# Fitting a minibinder to a hemerythrin-like protein

A glycine sits within a helix at this binding site, leaving an opening where other residues would place a side chain. Around it lie arginines, aromatic rings and a patch of acidic residues. The target is a hemerythrin-like domain-containing protein from Alphaproteobacteria, and its partner is a 92-residue minibinder.

Target sequence: MQWSQQMSVGIPEIDDDHKQLIRVINRLEADANDETRLHALRQSLRGLQRYAEFHFAREERVMAACDYPGLDEHKTEHRDFVARIAELNRRLAENPDHATSEVNDALLSFLKDWLTHHILIEDKAYQPYAEESPAAREAAKSFQAAEIWWGQ

Starting binder sequence: MNYRELKVMAEPYAAESKELLAARDFEEFEEVYDQAAFFFMLITMTLADDEAERKANGEPLTPEHLQAVKESEVIGAELGRLMAEYKRKKAQ

The predicted pose of the binder on its target:
């Protein structure tokens, strides 16, 4: 999976998040093909969940700041994705040796297809609202991990 | 996440893993340390990508980039010390 300029939503912080999510998915794919990489595979899958939680929280602040009318539907897509990855991480915490069987071709295809659709369809839909909004740009810039870490 | 955001993710995990190691909670140390290591790995890859992009564009490294590299080396050294201590304590 490769980032391209057509994936840009005009907000540097969001574009950076997308580039890093693509990088993490590509690492999962590389590690899934190597049985000596089970620890790295589990580490990256847990990291994917954490990164996605951070990124989605930032996006939701951006969408709220520009009054994007599709915010609630977009939040549902975010919650569903995180829930699926969280459940997989829970299963792998119980059975760590199953990482290469759980991170299979079907999961990898799902991750790539989901992220591609998320960027090119869902995020592009809010782009016209957000890129012209000083409040949305400030929301992206000012977002901090502490807003999601210690609230749980 | 940019470098500074990745640093804010990595450092609290590193600090928590240090506390867990002092408490000899090895199982939780391993989980928390792995998250610090994950975000540190993203730091190193981000700084490498920035450097490669500047080289491709014929641009010099900025003072900000050089400072980030220095800061990242401190984080990496701390993670290395924690892992060495973990291995020593676990072998006891």

Nothing here has been assayed: all structures and effects on binding are computed predictions.

At the start, the binder's second helix places Phe38 over target Gly47 and runs past target Arg23, Arg27, Arg46 and Arg50. Its first helix reaches target Arg58 and Trp149, while its N-terminal Met1 rests on target Tyr51 and Phe54. Each candidate is made from the best design so far, called the parent, and is compared with it.

## The second helix and the glycine hollow

The first candidate models M45A, which appears to enhance predicted binding. Binder Met45 lies against target Arg23, and alanine keeps that contact. Farther along the helix, binder Asp34 exchanges a hydrogen bond to target His39 for a salt bridge with Arg42 and packing against Gln43 and Arg46, while binder Met1 and Leu42 lose contacts with target Tyr51. The smaller side chain may let the helix settle more favorably. This candidate becomes the parent.

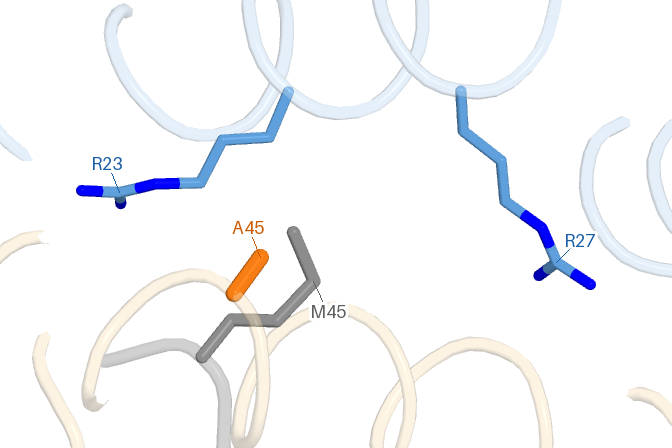
M45A near target Arg23 and Arg27, with the old side chain in gray, the new one in orange and target residues in blue. The close-ups each come from a single predicted structure, whose polar contacts are dashed; only those that persist from model to model count as bonds in the text.

With F38I, the modeled complex is likely far looser than the parent's. Binder Phe38 spreads across target Val24, Gln43, Ser44, Gly47 and Leu48, whereas isoleucine retains only Gly47. Both side chains are hydrophobic, so the difference probably lies in shape: a flat ring fills the hollow over the glycine better than a short, branched group. The parent keeps Phe38.

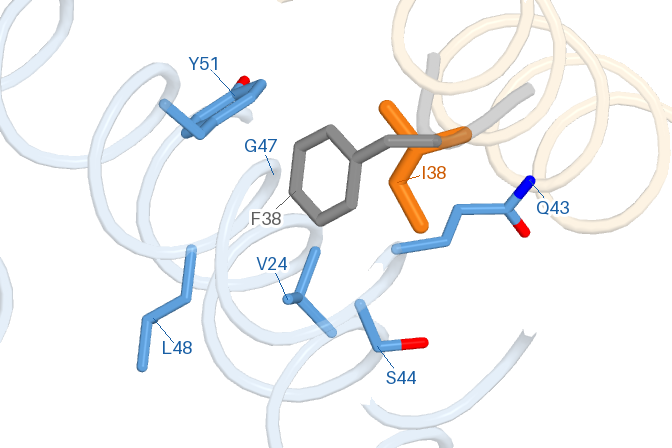
F38I among target Val24, Gln43, Ser44, Gly47, Leu48 and Tyr51.

## Around the binder's N-terminus

M1V with A45S: a much worse binder, by prediction. Binder Met1 rests on target Tyr51 and Phe54, with backbone hydrogen bonds to Asp17 and Gln20. Valine gives these up for a backbone bond to target Asp16. Meanwhile, binder Ser45 only grazes target Arg23 and Arg27. Lost nonpolar packing at either position could be responsible, and neither replacement is kept.

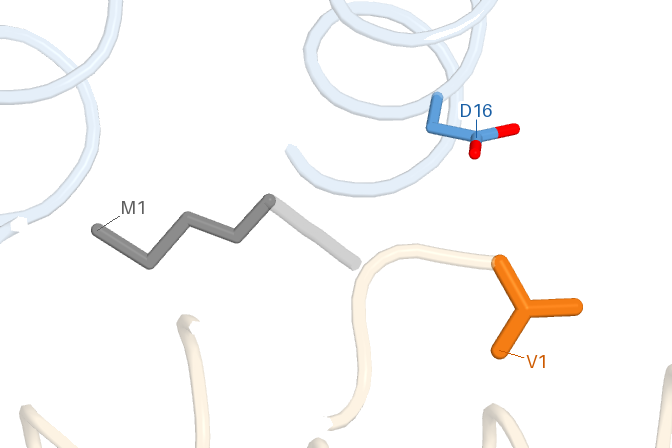
M1V beside target Asp16, with the old binder laid onto the new pose.

The E5R variant, modeled in complex with the target, is seemingly a far weaker binder. In the parent, Glu5 lies against target Phe54 and forms a salt bridge with Arg58, despite the nearby negative charge of Asp17. The variant cannot be placed reliably, so its contacts are unknown. A reasonable inference is that arginine turns the attraction to target Arg58 into repulsion. Glu5 stays.

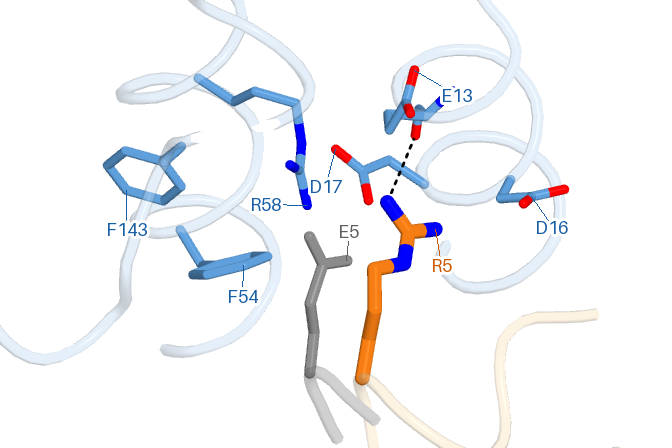
E5R with target Glu13, Asp16, Asp17, Phe54, Arg58 and Phe143.

The candidate carrying L6D and F38Y is set against the parent, and its computed binding is greatly inferior. No dependable bound arrangement emerges. Binder Leu6 only brushes target Gln20 in the parent, whereas Phe38 is enclosed by the residues around target Gly47. Tyrosine's hydroxyl may lack room or a partner there, and aspartate may unsettle the first helix, but the two effects cannot be separated. Both replacements are dropped.

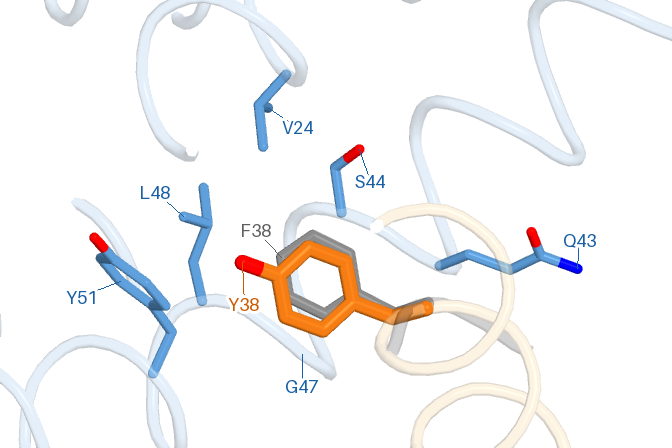
F38Y near target Val24, Ser44, Gly47 and Leu48, with the variant laid onto the earlier design's pose.

## The rim of the interface

E30P yields a binder expected to grip the target less firmly than the parent does. Binder Glu30 makes glancing contact with target Arg46, and proline has no lasting partner. Nearby, binder Glu31 gains a salt bridge to that arginine, but Asp34 loses its packing there and its bridge to target Arg42. Proline lacks the backbone NH used in helical hydrogen bonds and may shift this stretch of helix. The parent stands.

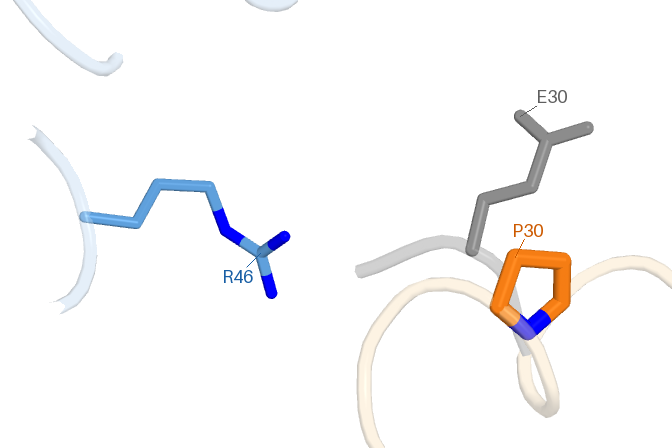
E30P beside target Arg46.

What is modeled next is V8I, and it appears to strengthen binding. Valine and isoleucine at this first-helix position both merely skim target Ala145, and no contacts change elsewhere. Isoleucine offers a little more hydrophobic surface, but the contacts do not explain the gain. V8I joins M45A in the parent.

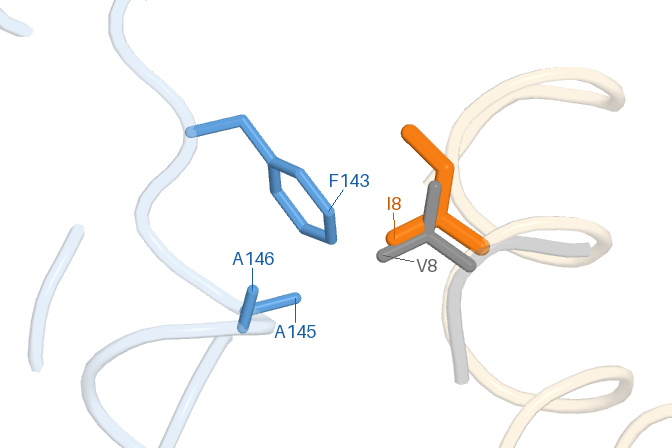
V8I near target Phe143, Ala145 and Ala146.

The complex formed with the binder bearing M41E and D49R is predicted to be looser than the parent's. Binder Met41 leans on target Arg27, yet glutamate finds no stable contact despite its complementary charge. Binder Asp49 forms a salt bridge with target Arg23; arginine instead pairs with target Asp16 while sitting close to the positive Arg23. The new bridge apparently fails to repay these costs, and the pair is discarded.

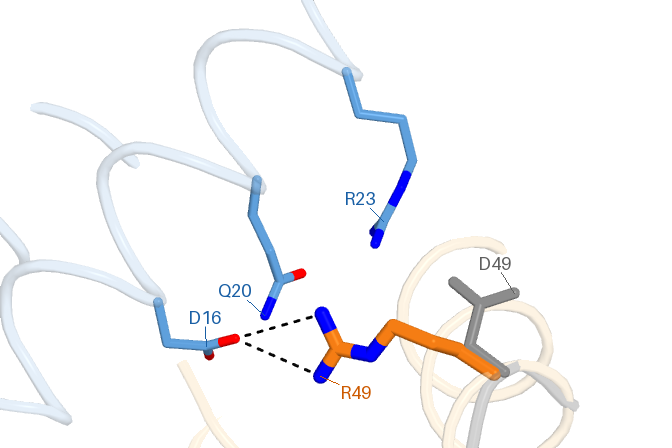
D49R with target Asp16, Gln20 and Arg23, with the old binder laid onto the new pose.

Y13N with E31H: a worse predicted binder. Binder Tyr13 hydrogen-bonds to target Arg50 and lies against Trp149, and the shorter asparagine holds neither. At binder position 31, histidine preserves glutamate's packing with target Arg46. Losing the tyrosine is the more plausible cause, although the removal of a negative charge could also matter. Neither replacement goes forward.

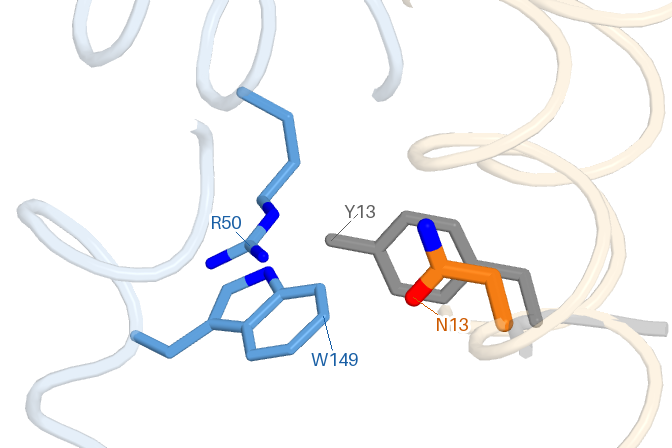
Y13N beside target Arg50 and Trp149.

Modeled with the target, the E5D variant seems to bind about as well as the parent. Binder Asp5 keeps the salt bridge to target Arg58, touches Phe54 and no longer sits close to Asp17. Taken with E5R, this suggests that negative charge matters more here than side-chain length. The parent retains glutamate.

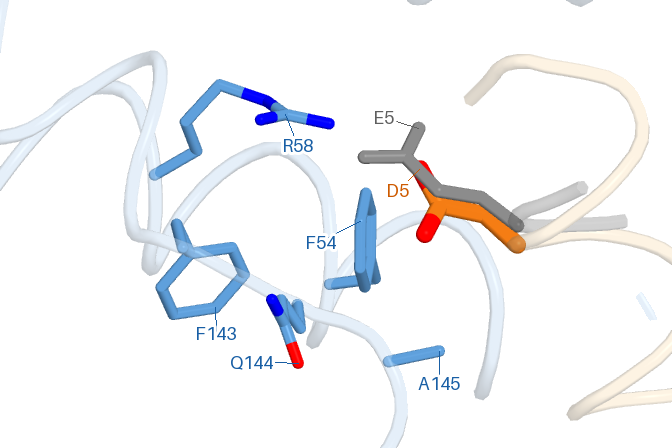
E5D with target Phe54, Arg58, Phe143, Gln144 and Ala145.

## The central hollow and the first helix

When the candidate with F38V and L42P is compared with the parent, its predicted binding is far inferior. Binder Val38 still meets target Gly47 and Tyr51 and now touches Arg46 and Arg50, but it loses the ring's contacts with Val24, Gln43, Ser44 and Leu48. Binder Pro42 keeps leucine's contact with target Gln20 and adds Tyr51. These new contacts probably cannot offset an underfilled hollow, a proline-strained helix, or both. The parent is unchanged.

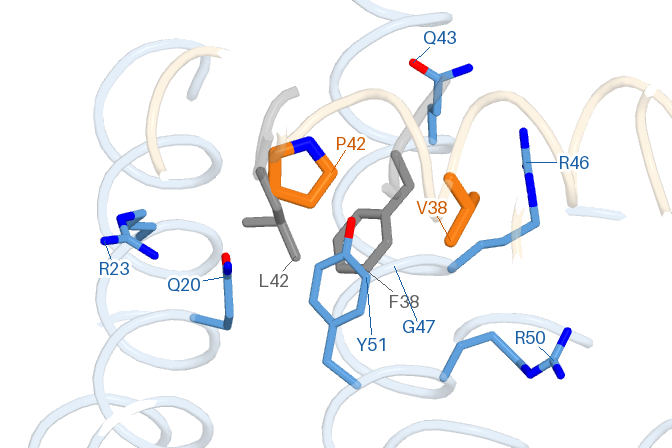
F38V and L42P with target Gln20, Arg46, Gly47, Arg50 and Tyr51.

E16P gives a binder computed to hold the target less firmly. Neither glutamate nor proline at this position makes a persistent target contact. Elsewhere, binder Glu31 loses its packing with target Arg46, and binder Asp34 trades a hydrogen bond to target Gln43 for one to His39. Proline may distort the first helix and so alter how the second is presented. It is not kept.

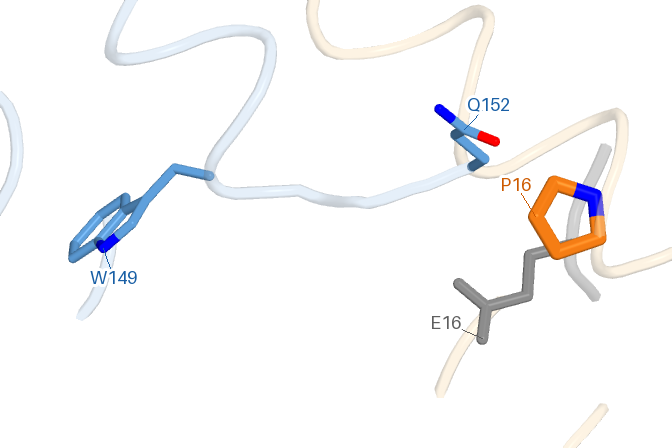
E16P with target Trp149 and Gln152.

E5R is modeled again, now in the parent carrying Ile8, and it appears to impair binding severely. The replacement removes the carboxylate that pairs with target Arg58, and again no trustworthy placement results. The repeat supports the inference that a positive charge is unwelcome here, even with target Asp17 nearby. Binder Glu5 remains.

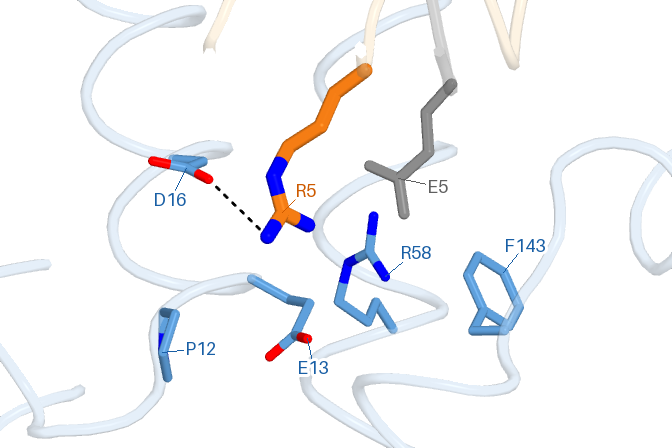
E5R with target Pro12, Glu13, Asp16, Arg58 and Phe143.

With F38Y and T46V together, the predicted complex is likely much looser than the parent's. Binder Phe38 occupies the hollow, and Thr46 hydrogen-bonds to target Gln20 and Arg23. The variant's position is too uncertain to assign contacts. Chemically, the pair adds a hydroxyl to a snug site and removes one from a polar site, and either change could be costly. Both are set aside.

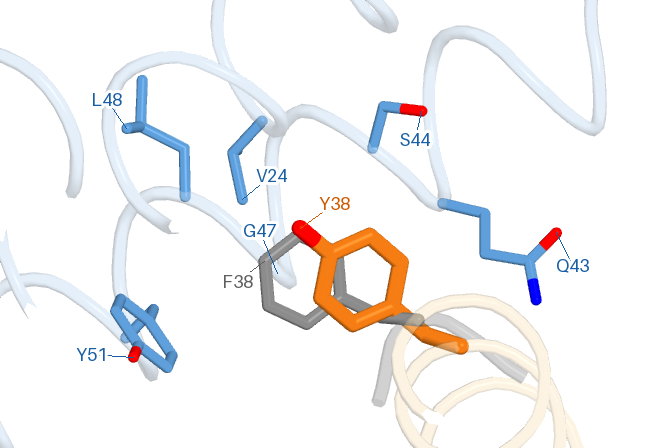
F38Y among target Val24, Gln43, Ser44, Gly47, Leu48 and Tyr51.

F38V with T46Q: a far worse binder in the model. This candidate also lacks a reliable bound structure. Valine removes the ring that covers target Gly47, and glutamine may be too long to reproduce threonine's hydrogen bonds to target Gln20 and Arg23. Because both replacements of binder Thr46 accompany a change at position 38, its own importance is unresolved. The parent stays.

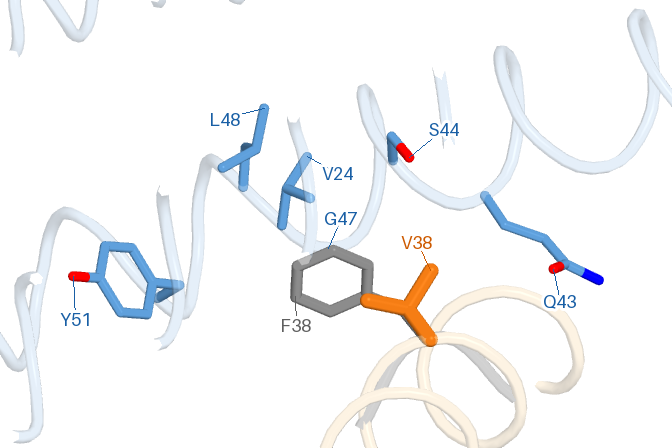
F38V near target Val24, Gly47, Leu48 and Tyr51, with the variant laid onto the earlier design's pose.

## The flanking arginines and the outer edges

The variant combining Q35F and M41Y, modeled on the target, is seemingly a stronger binder. Binder Gln35 lies against target Arg46, and phenylalanine extends that contact to Arg50. Binder Tyr41 takes over methionine's place against target Arg27. Aromatic rings suit arginine, offering a broad face for packing and possible cation–π attraction. That may account for the gain, though neither replacement can be credited alone. Both enter the parent.

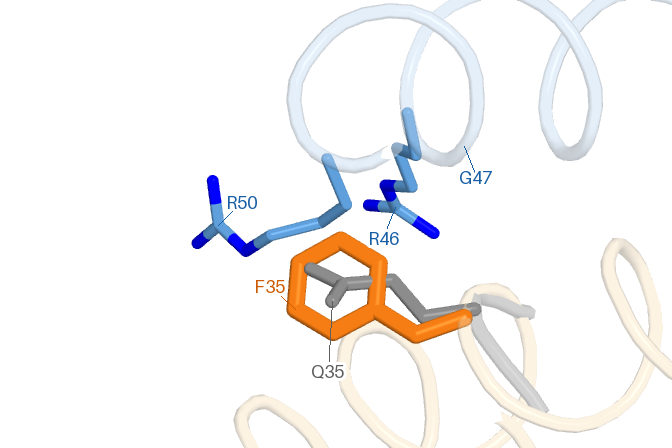
Q35F beside target Arg46, Gly47 and Arg50.

The E16Y variant is set against this new parent, and its computed binding is essentially indistinguishable. Like glutamate, tyrosine finds no regular partner on the target, although binder Pro12 gains contact with target Trp149. This tolerance suggests that the trouble with E16P comes from proline's backbone effects more than from the lost charge. Glu16 is retained.

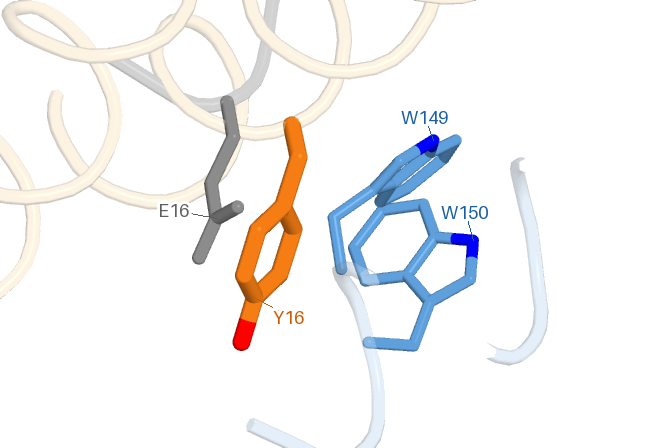
E16Y with target Trp149 and Trp150.

N2R yields a binder predicted to grip the target about as firmly as the parent does. In the binder's N-terminal loop, Asn2 scarcely reaches target Asp16. Arginine lies against it and forms a salt bridge, and binder Met1 adds a backbone hydrogen bond to the same residue. The extra contacts bring no clear benefit, perhaps because ordering a flexible end and displacing water offset them. The parent keeps Asn2.

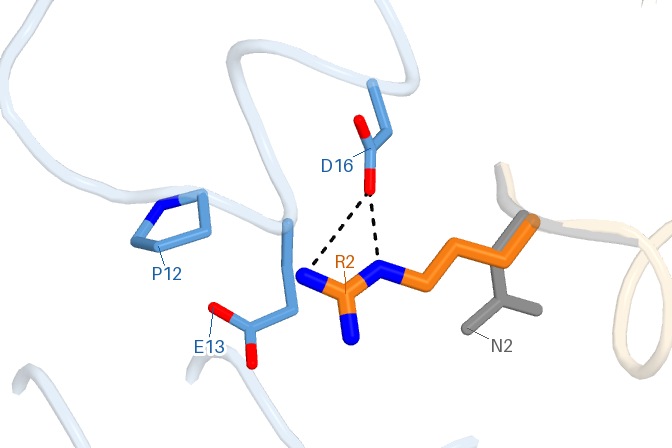
N2R near target Pro12, Glu13 and Asp16.

## The interface as a whole

The best design carries V8I, Q35F, M41Y and M45A. It is predicted to bind far better than the starting design, and its interface is modeled with confidence.

Final binder sequence: MNYRELKIMAEPYAAESKELLAARDFEEFEEVYDFAAFFFYLITATLADDEAERKANGEPLTPEHLQAVKESEVIGAELGRLMAEYKRKKAQ

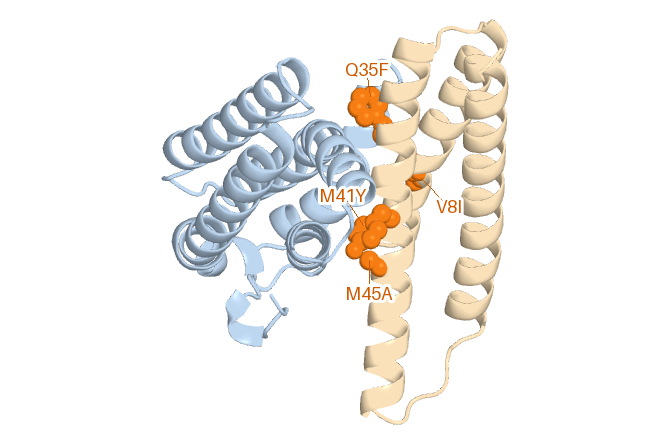
The whole final complex, with the target in pale blue, the binder in pale orange and the side chains that differ from the start as orange spheres.

The predictions favor a phenylalanine at binder position 38, filling the hollow over target Gly47 between Val24, Gln43, Ser44, Leu48 and Tyr51. Every candidate that replaces it fares much worse, although only isoleucine is tested alone. They also favor an acidic side chain at binder position 5, either glutamate or aspartate, facing target Arg58.

Around these anchors, the preferred binder has alanine at position 45 against target Arg23, and isoleucine at position 8, which meets target Phe143 in the final model. Aromatic rings at binder positions 35 and 41, favored as a pair, lie against target Arg46, Arg50 and Arg27. Binder Met1, Tyr13, Thr46 and Asp49 supply nonpolar packing, hydrogen bonds and a salt bridge that look worth preserving, though the evidence comes only from double replacements.

The predictions argue against a short, branched side chain in the hollow, a positive charge opposite target Arg58, and proline at the helical positions tried, even where the original residue hardly meets the target.